User: The target is a DUF2132 domain-containing protein from Pseudomonadota.

Target sequence: MQADEPTATPHTLLAMPDSSAPAQRPQQARNPLHGLTLEAIVTQLADFYGWDDLGQRIPVRCFTHEPSVGSSLKFLRKTPWAREKVESLYLFMLRDQKRQDF

Starting antibody Fv: VH: EVQLVESGGGLVQPGGSLRLSCAASGFTFEAYKMNWVRQAPGKGLEWVGEIRDEALGGTTHYAESVKGRFTISRDDSKNSLYLQMNSLKTEDTAVYYCARDPFVIFSRSSDDYGMDPWGQGTTVTVSS VL: DIVMTQTPLSLSVTPGQPASISCKSSQSLDEEDFYLQFNWVLQKPGQSPQRLIYELSKRASGVPDRFSGSGSGTDFTLKISRVEAEDVGVYYCMQGVSGRTFGQGTKLEIK

Here is the predicted structure of the unmutated complex.
């Protein structure tokens, strides 16, 4: 089972079934953030980088002054530009982890 | 060394179309938001639009003056940024720059903030 | 859209003297760390724009310490403590909170 029906070729690498071809679909095709909460993203970033390094990369107050997941969530939920930075760094982190796994 | 090189500028009549390219090298192009900025002769800088990394859907945003006529795209496999310009007007005459947007510090270098680097620019002239 | 308004639009300075450039935003940038998206850009004669100041007050690499940025709310300032001949060019403020918008530019010249 997948977002699309299985195909005879590696579906994750090739076009989806004809009816679900990526023509008109919003560009959310396999968004790695789909299903993740902002809490999970911040928690994983803080675990991976540590708060000090995270605050150097994204110097918002919620990362640099008495940082916590809770205070970070309060800020990020209302601050779209900062949330974009957090999401981008998270995707960069995931790419770096996958590269090391191989 | 980080470089951005624009190309594709030229002379075009009003109502015409033109496609600009920006070739990137020296950095992880796919991780960065990219921008187009233009400068009309003797005038200041005007932001044209932006495109996010493809992993977040390649979302684009445009200045109102070009919305509906210009389209930004990217091809990360070629480290390339594009600007498709349709229905060109004389007021679109400008030097067009591409610029990397150090949206997030992916490395802990001060060079990751602000619009840096900028390309050398490519000139578009819209005239009958 | 956030409108950025610069004054003066032109500035003529004797070498060694200070210079000050003002930029006003149409909306406050203090809320939610929005000042972190405030920048100054310099375009020297015949050159592409280059980064000067980012995150309100941080100098880009290679920018001398005679340049300083400051501000809050809607009022932002770039100061040059001692203008040198190499400082000629057009200075732009820029916000990155909602899209990007530049001020009109301030042309700095040497008297």
């Amino acid at each position: 089972m997948q977002a699309d029906e299985p195909t005879a070729t590696p579906h994750t690498l090739l076009a989806m079934p004809d009816s679900s071809a990526p023509a008109q679909r919003p560009q959310q095709a396999r968004n790695p953030l789909h299903g993740l909460t902002l809490e999970a993203i911040v928690t994983q970033l803080a675990d991976f980088y540590g708060w000090d390094d995270l605050g150097q990369r994204i110097p918002v107050r919620c990362f640099t002054h008495e940082p916590s997941v809770g205070s970070s969530l309060k800020f990020l939920r209302k601050t779209p530009w900062a949330r974009e930075k957090v999401e981008s760094l998270y995707l960069f982190m995931l790419r770096d982890q996958k590269r090391q796994d191989f | 060394e980080v470089q951005l090189v624009e190309s594709g500028g030229g002379l075009v009549q009003p109502g015409g179309s033109l496609r600009l390219s920006c070739a990137a090298s020296g950095f992880t192009f796919e991780a960065y938001k990219m921008n187009w900025v233009r400068q009309a002769p003797g005038k200041g800088l005007e932001w044209v639009g932006e495109i996010r990394d493809e992993a977040l859907g390649g979302t684009t945003h445009y200045a109102e003056s070009v919305k509906g006529r210009f389209t930004i795209s990217r091809d990360d496999s070629k480290n390339s940024l594009y600007l498709q310009m349709n229905s060109l007007k004389t007021e679109d005459t400008a030097v067009y720059y591409c610029a990397r947007d150090p949206f997030v510090i992916f490395s802990r270098s001060s060079d990751d903030y602000g619009m840096d680097p900028w390309g050398q620019g490519t000139t578009v002239t819209v005239s009958s | 859209d956030i409108v950025m308004t610069q004054t003066p639009l032109s500035l003529s300075v004797t070498p060694g003297q200070p210079a000050s450039i003002s930029c006003k935003s149409s909306q406050s940038l203090d809320e939610e760390d929005f000042y972190l998206q405030f920048n100054w850009v310099l375009q020297k004669p015949g050159q592409s724009p280059q980064r000067l100041i980012y995150e309100l007050s941080k100098r880009a690499s290679g920018v001398p310490d005679r340049f300083s940025g400051s501000g809050s709310g809607t009022d932002f300032t770039l100061k040059i403590s001692r203008v040198e001949a190499e400082d000629v060019g057009v200075y732009y403020c820029m916000q990155g909170v909602s899209g990007r918008t530049f001020g009109q530019g301030t042309k700095l010249e040497i008297k």

All structures and outcomes here come from prediction, not from measurements of binding.

Numbering each chain sequentially, what does heavy-chain p.Gly57Ser do?

Reply: Gly57, in CDR-H2, has no stable contact with the target. Computed binding stays about level, so the starting design remains the parent. The serine hydrogen-bonds to the backbone of target Arg30, but heavy-chain Val104 loses its packing against target Lys85 and Leu89, which may cancel the gain.

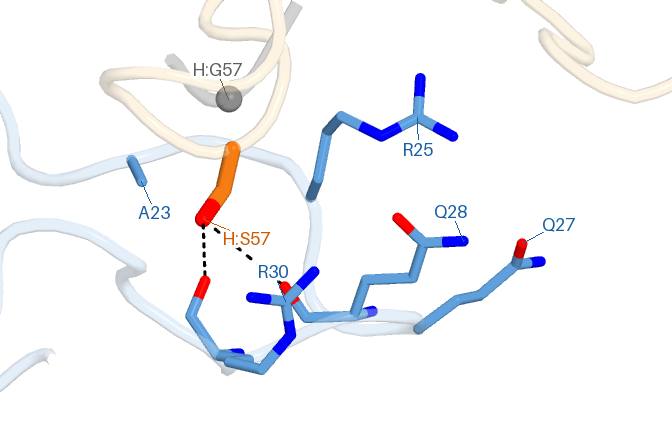
Heavy-chain p.Gly57Ser, with the old residue in gray, the new one in orange, and target residues including Gln28 and Arg30 in blue. Only one of the repeated predictions is pictured each time, with dashes for its possible hydrogen bonds; the text follows the consensus of the predictions, so the two can differ.

User: What about heavy-chain p.Asp53Gln?

Reply: This CDR-H2 aspartate only grazes target Ser88 and Leu91. Computed binding goes up, and the candidate becomes the parent. In a shifted pose, the glutamine hydrogen-bonds to Ser88 and rests against Leu91, while light-chain Glu55 meets target Pro59. A longer, neutral side chain probably suits this partly hydrophobic stretch of helix better than a short, charged one.

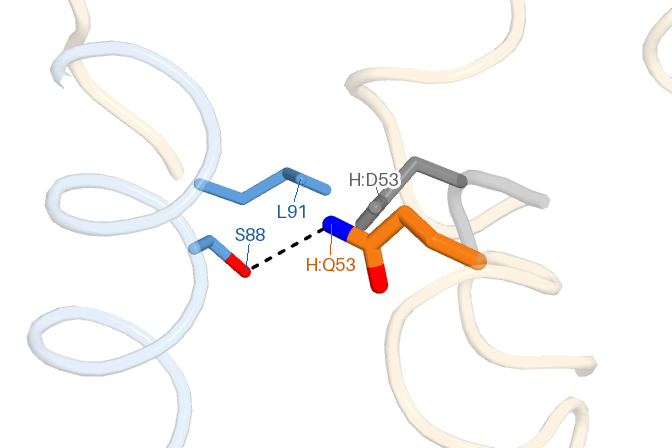
Heavy-chain p.Asp53Gln beside target Ser88 and Leu91.

User: And heavy-chain p.Glu54Tyr, p.Ala55Arg and p.Asp101Lys together?

Reply: In CDR-H2, Ala55 lies against target Pro32 and Leu91. Neither its neighbor Glu54 nor Asp101 in CDR-H3 consistently touches the target. Computed binding goes down sharply, and the parent stays. The candidate cannot be placed reliably on the target, so contacts cannot explain the drop or single out a mutation.

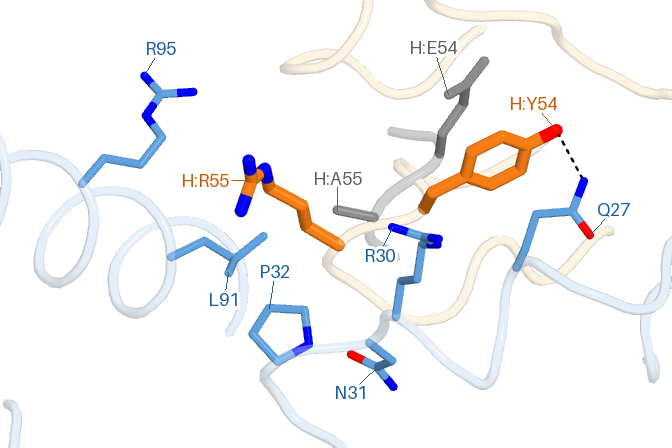
Heavy-chain p.Glu54Tyr and p.Ala55Arg, with target residues including Pro32, Leu91 and Arg95.

User: How does heavy-chain p.Ile105Val fare?

Reply: In the parent, this CDR-H3 isoleucine brushes target Arg57 and Lys85. Computed binding hardly moves, so the mutation is not kept. The pose shifts and the valine settles against Arg57, suggesting that isoleucine's extra carbon adds little.

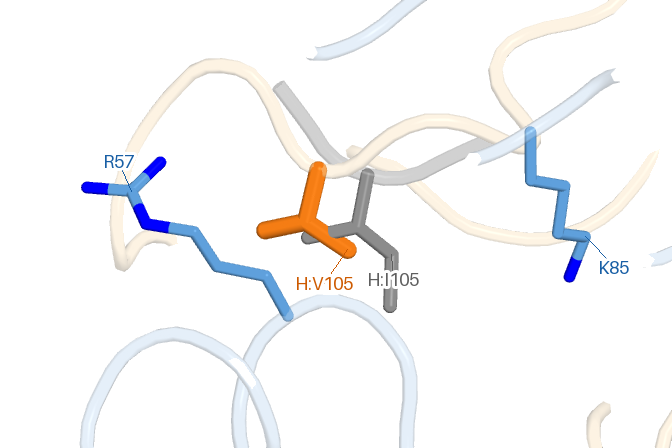
Heavy-chain p.Ile105Val with target Arg57 and Lys85.

User: What if heavy-chain p.Leu56Val is combined with light-chain p.Phe34Ile and p.Ser98Thr?

Reply: Heavy-chain Leu56, in CDR-H2, nestles among target Leu33, Glu87 and Leu91. Light-chain Phe34, in CDR-L1, leans on target Trp81, and light-chain Ser98, in CDR-L3, skims target Met1. Computed binding goes far down, and the parent is retained. No dependable pose emerges. A shorter, branched valine might fit the leucine's site poorly, but its effect cannot be separated from the other mutations.

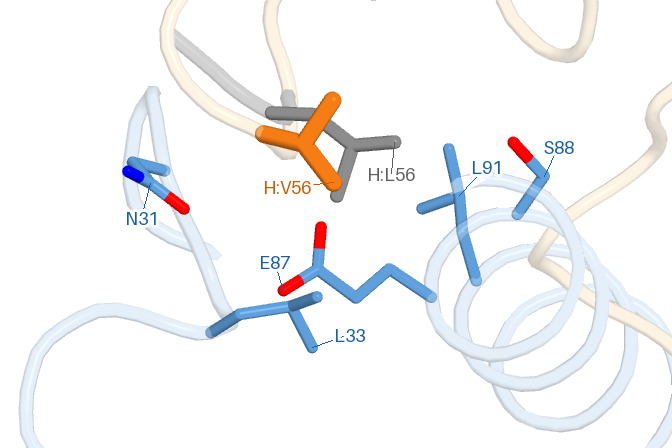
Heavy-chain p.Leu56Val laid onto the parent's pose, with target residues including Leu33, Glu87 and Leu91.

User: What happens with heavy-chain p.Ala31Asp?

Reply: Ala31, in CDR-H1, makes no lasting target contact in the parent. With this mutation computed binding goes up, and it is carried forward. The aspartate forms a salt bridge with target Arg95, and a negative charge beside that helical arginine is the likely source of the gain.

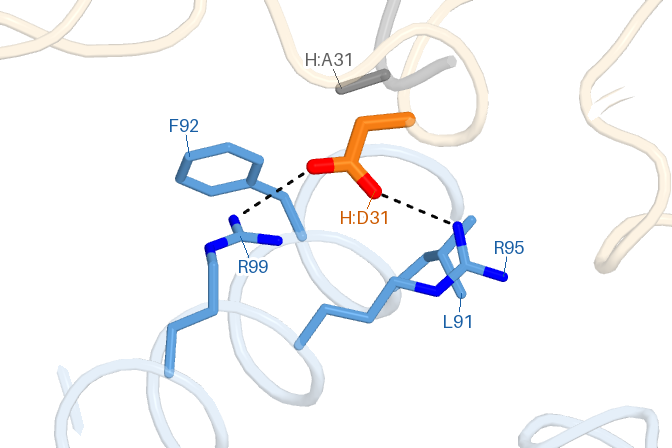
Heavy-chain p.Ala31Asp with target Leu91, Phe92, Arg95 and Arg99.

User: And heavy-chain p.Arg52Gly?

Reply: This CDR-H2 arginine lies against target Glu84, hydrogen-bonds to its backbone and forms a salt bridge with target Glu87. Computed binding goes down, so the arginine stays. Glycine keeps none of these contacts, the pose shifts, and heavy-chain Gln53 loses its packing against target Leu91. The long, positive side chain appears to anchor the loop on an acidic patch.

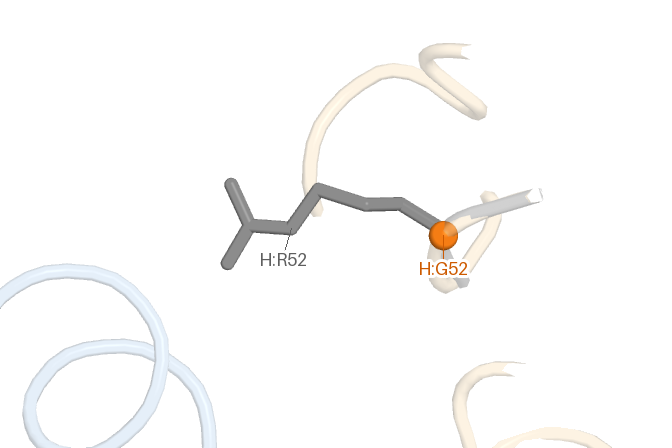
Heavy-chain p.Arg52Gly, with the parent laid onto the new pose and no target residue near enough to draw.

User: What does heavy-chain p.Ile105Gly do?

Reply: The isoleucine now makes only glancing contact with target Arg57 and Leu89. Computed binding is essentially unchanged, and the parent stands. In a shifted pose, the glycine backbone hydrogen-bonds to Arg57, and heavy-chain Val104 gains packing against target Lys85 and Ser88. Taken with the valine result, this suggests that the side chain at position 105 is dispensable.

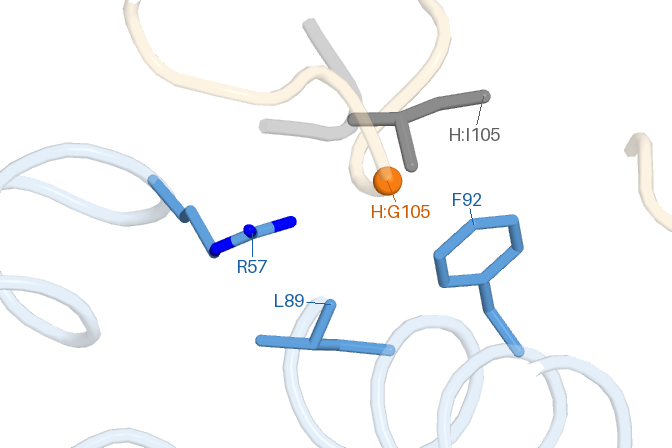
Heavy-chain p.Ile105Gly with target Arg57, Leu89 and Phe92.

User: How about heavy-chain p.Glu30Trp and p.Lys33Trp with light-chain p.Glu32Arg?

Reply: In CDR-H1, Glu30 and Lys33 form salt bridges with target Arg95 and Glu84, respectively. Light-chain Glu32 touches target Lys78, and its backbone hydrogen-bonds to target Trp81. Computed binding goes down, and the candidate is set aside.

The pose shifts, and the tryptophans lie against Arg95 and Glu84 without pairing their charges. Light-chain Arg32 contacts target Phe75, Lys78 and Thr79, but brings a positive charge near that lysine. Poorer charge matching is a plausible cause, though no mutation is isolated.

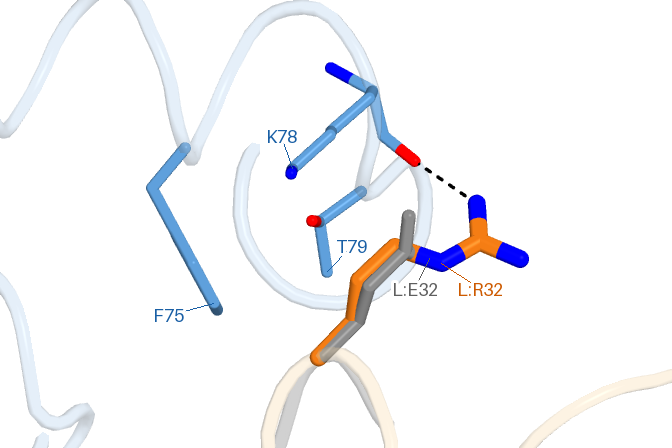
Light-chain p.Glu32Arg with target Phe75, Lys78 and Thr79, the parent laid onto the new pose.

User: What comes of heavy-chain p.Glu54Leu, p.Ala55Gln and p.Phe103Gln?

Reply: Glu54 has no regular partner on the target, Ala55 touches target Leu91, and Phe103, in CDR-H3, just reaches target Lys85. Computed binding holds about steady, so nothing is carried forward. Leu54 still finds no partner, Gln55 keeps the Leu91 contact, and the Gln103 backbone hydrogen-bonds to Lys85. These positions seem to allow some variation, although opposing effects could be hidden in the combination.

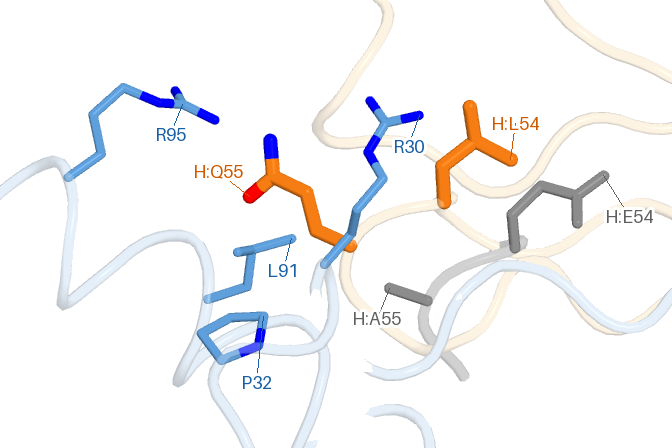
Heavy-chain p.Glu54Leu and p.Ala55Gln with target Arg30, Pro32, Leu91 and Arg95.

User: And heavy-chain p.Gly57Phe?

Reply: The glycine still has no stable target contact. Computed binding goes down, leaving the parent in place. The phenylalanine rests on target Asn31, but heavy-chain Arg52 loses its hydrogen bond to the target Glu84 backbone, and heavy-chain Leu56 loses its packing against target Leu91. Since serine is tolerated in the starting design, the ring's bulk probably disturbs its neighbors.

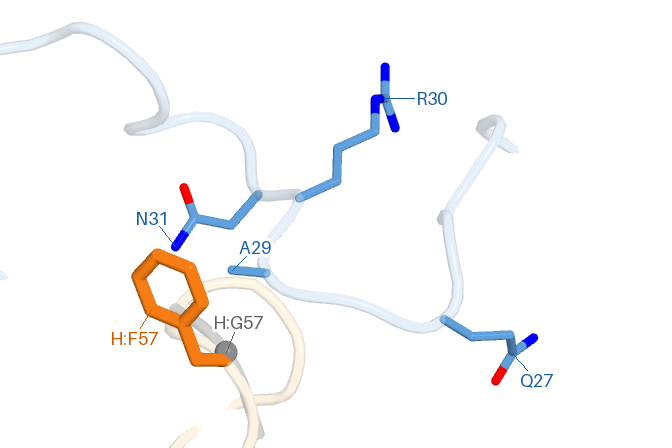
Heavy-chain p.Gly57Phe with target Gln27, Ala29, Arg30 and Asn31.

User: What about heavy-chain p.Glu30Asp with light-chain p.Glu32Asp and p.Phe34Ala?

Reply: Heavy-chain Glu30 pairs with target Arg95. Light-chain Glu32 contacts target Lys78 and Trp81, and light-chain Phe34 also lies against Trp81. Computed binding goes up, making this candidate the parent.

Heavy-chain Asp30 keeps the salt bridge and adds a hydrogen bond from its backbone to Arg95. Light-chain Asp32 forms a salt bridge with Lys78, while light-chain Ala34 scarcely reaches Trp81. The shorter acids may sit better against these basic residues, but the credit cannot be divided. The aromatic ring appears unnecessary in this combination.

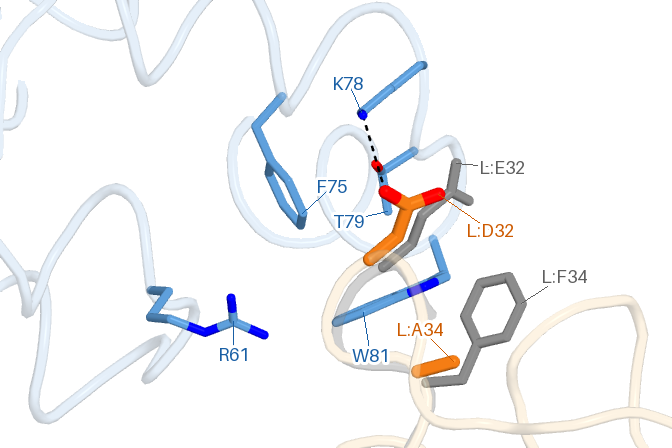
Light-chain p.Glu32Asp and p.Phe34Ala, with target residues including Arg61, Lys78 and Trp81.

User: How do heavy-chain p.Asp30Glu, p.Ile105Val and p.Arg108Ser fare together?

Reply: Asp30 engages target Arg95, and Ile105 rests on target Arg57. Arg108, in CDR-H3, forms a salt bridge with target Asp53 and a hydrogen bond with target Gln56. There is no clear change in computed binding, and the parent is kept.

Glu30 and Val105 preserve their predecessors' contacts, whereas Ser108 loses both of the arginine's. The contacts do not explain why that loss goes unpenalized. Either acid seems acceptable at heavy-chain position 30.

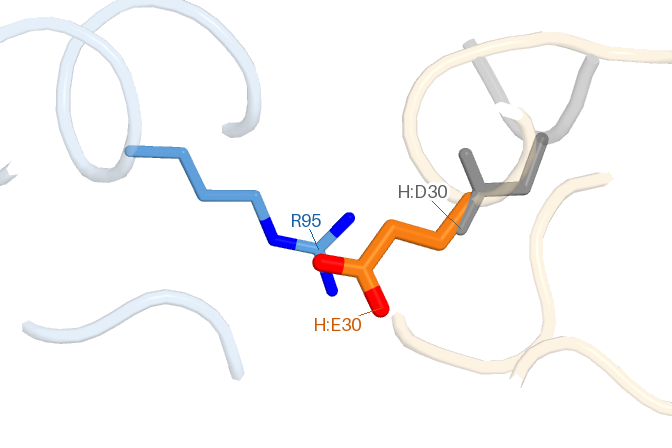
Heavy-chain p.Asp30Glu beside target Arg95.

User: What does heavy-chain p.Phe103Leu do?

Reply: The phenylalanine only brushes target Lys85. Computed binding remains much the same, so the parent stays. The leucine makes similarly faint contact with target Ser88, which suggests, like the glutamine candidate, that this side chain contributes little.

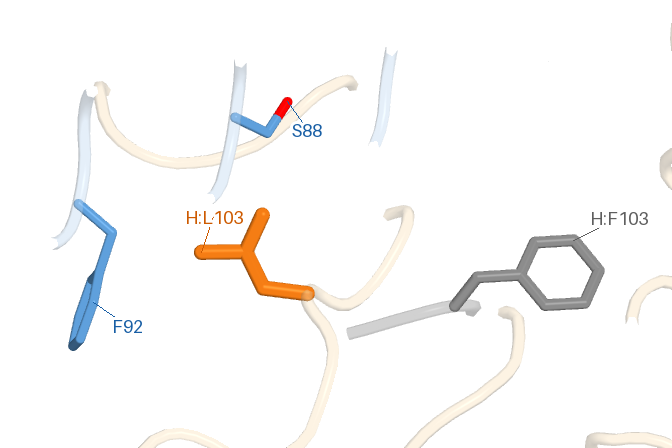
Heavy-chain p.Phe103Leu with target Ser88 and Phe92, the parent laid onto the new pose.

User: Which candidate ranks highest overall?

Reply: It carries heavy-chain p.Glu30Asp, p.Ala31Asp and p.Asp53Gln with light-chain p.Glu32Asp and p.Phe34Ala. Its computed binding is far above the starting design's, and its interface is predicted with confidence.

Its sequence: VH: EVQLVESGGGLVQPGGSLRLSCAASGFTFDDYKMNWVRQAPGKGLEWVGEIRQEALGGTTHYAESVKGRFTISRDDSKNSLYLQMNSLKTEDTAVYYCARDPFVIFSRSSDDYGMDPWGQGTTVTVSS VL: DIVMTQTPLSLSVTPGQPASISCKSSQSLDEDDAYLQFNWVLQKPGQSPQRLIYELSKRASGVPDRFSGSGSGTDFTLKISRVEAEDVGVYYCMQGVSGRTFGQGTKLEIK

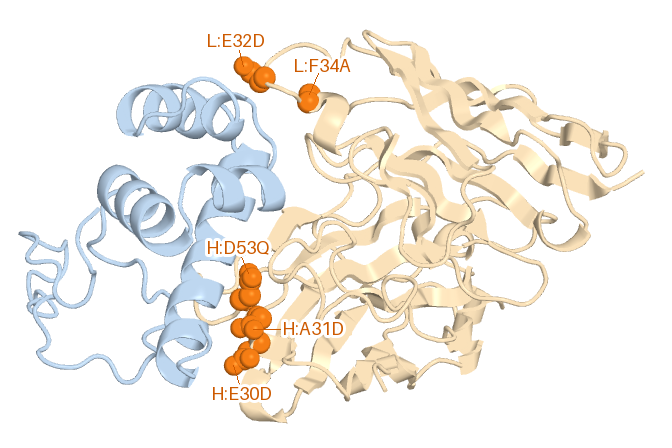
The whole final complex, with the target in pale blue, the binder in pale orange and side chains that differ from the start as orange spheres.

User: What does this target want from a binder?

Reply: The predictions favor matched charges: acids at heavy-chain positions 30 and 31 for target Arg95, and heavy-chain Lys33 and Arg52 for target Glu84 and Glu87. Between those patches, they favor neutral heavy-chain Gln53 and hydrophobic Leu56 against target Ser88 and Leu91. Single mutations support positions 31, 52 and 53, while the others rest on combinations, as does light-chain Asp32 opposite target Lys78.

The model also places heavy-chain Phe106 against target Leu89 and Phe92, light-chain Asp33 against target Arg61, and light-chain Leu36 and Gln37 against target Trp81, though no candidate varies them.

Heavy-chain positions 103 and 105 look permissive. The predictions disfavor removing the side chain of heavy-chain Arg52, adding a bulky ring at heavy-chain position 57 and, less certainly, trading salt bridges for aromatic packing or placing a positive charge beside target Lys78.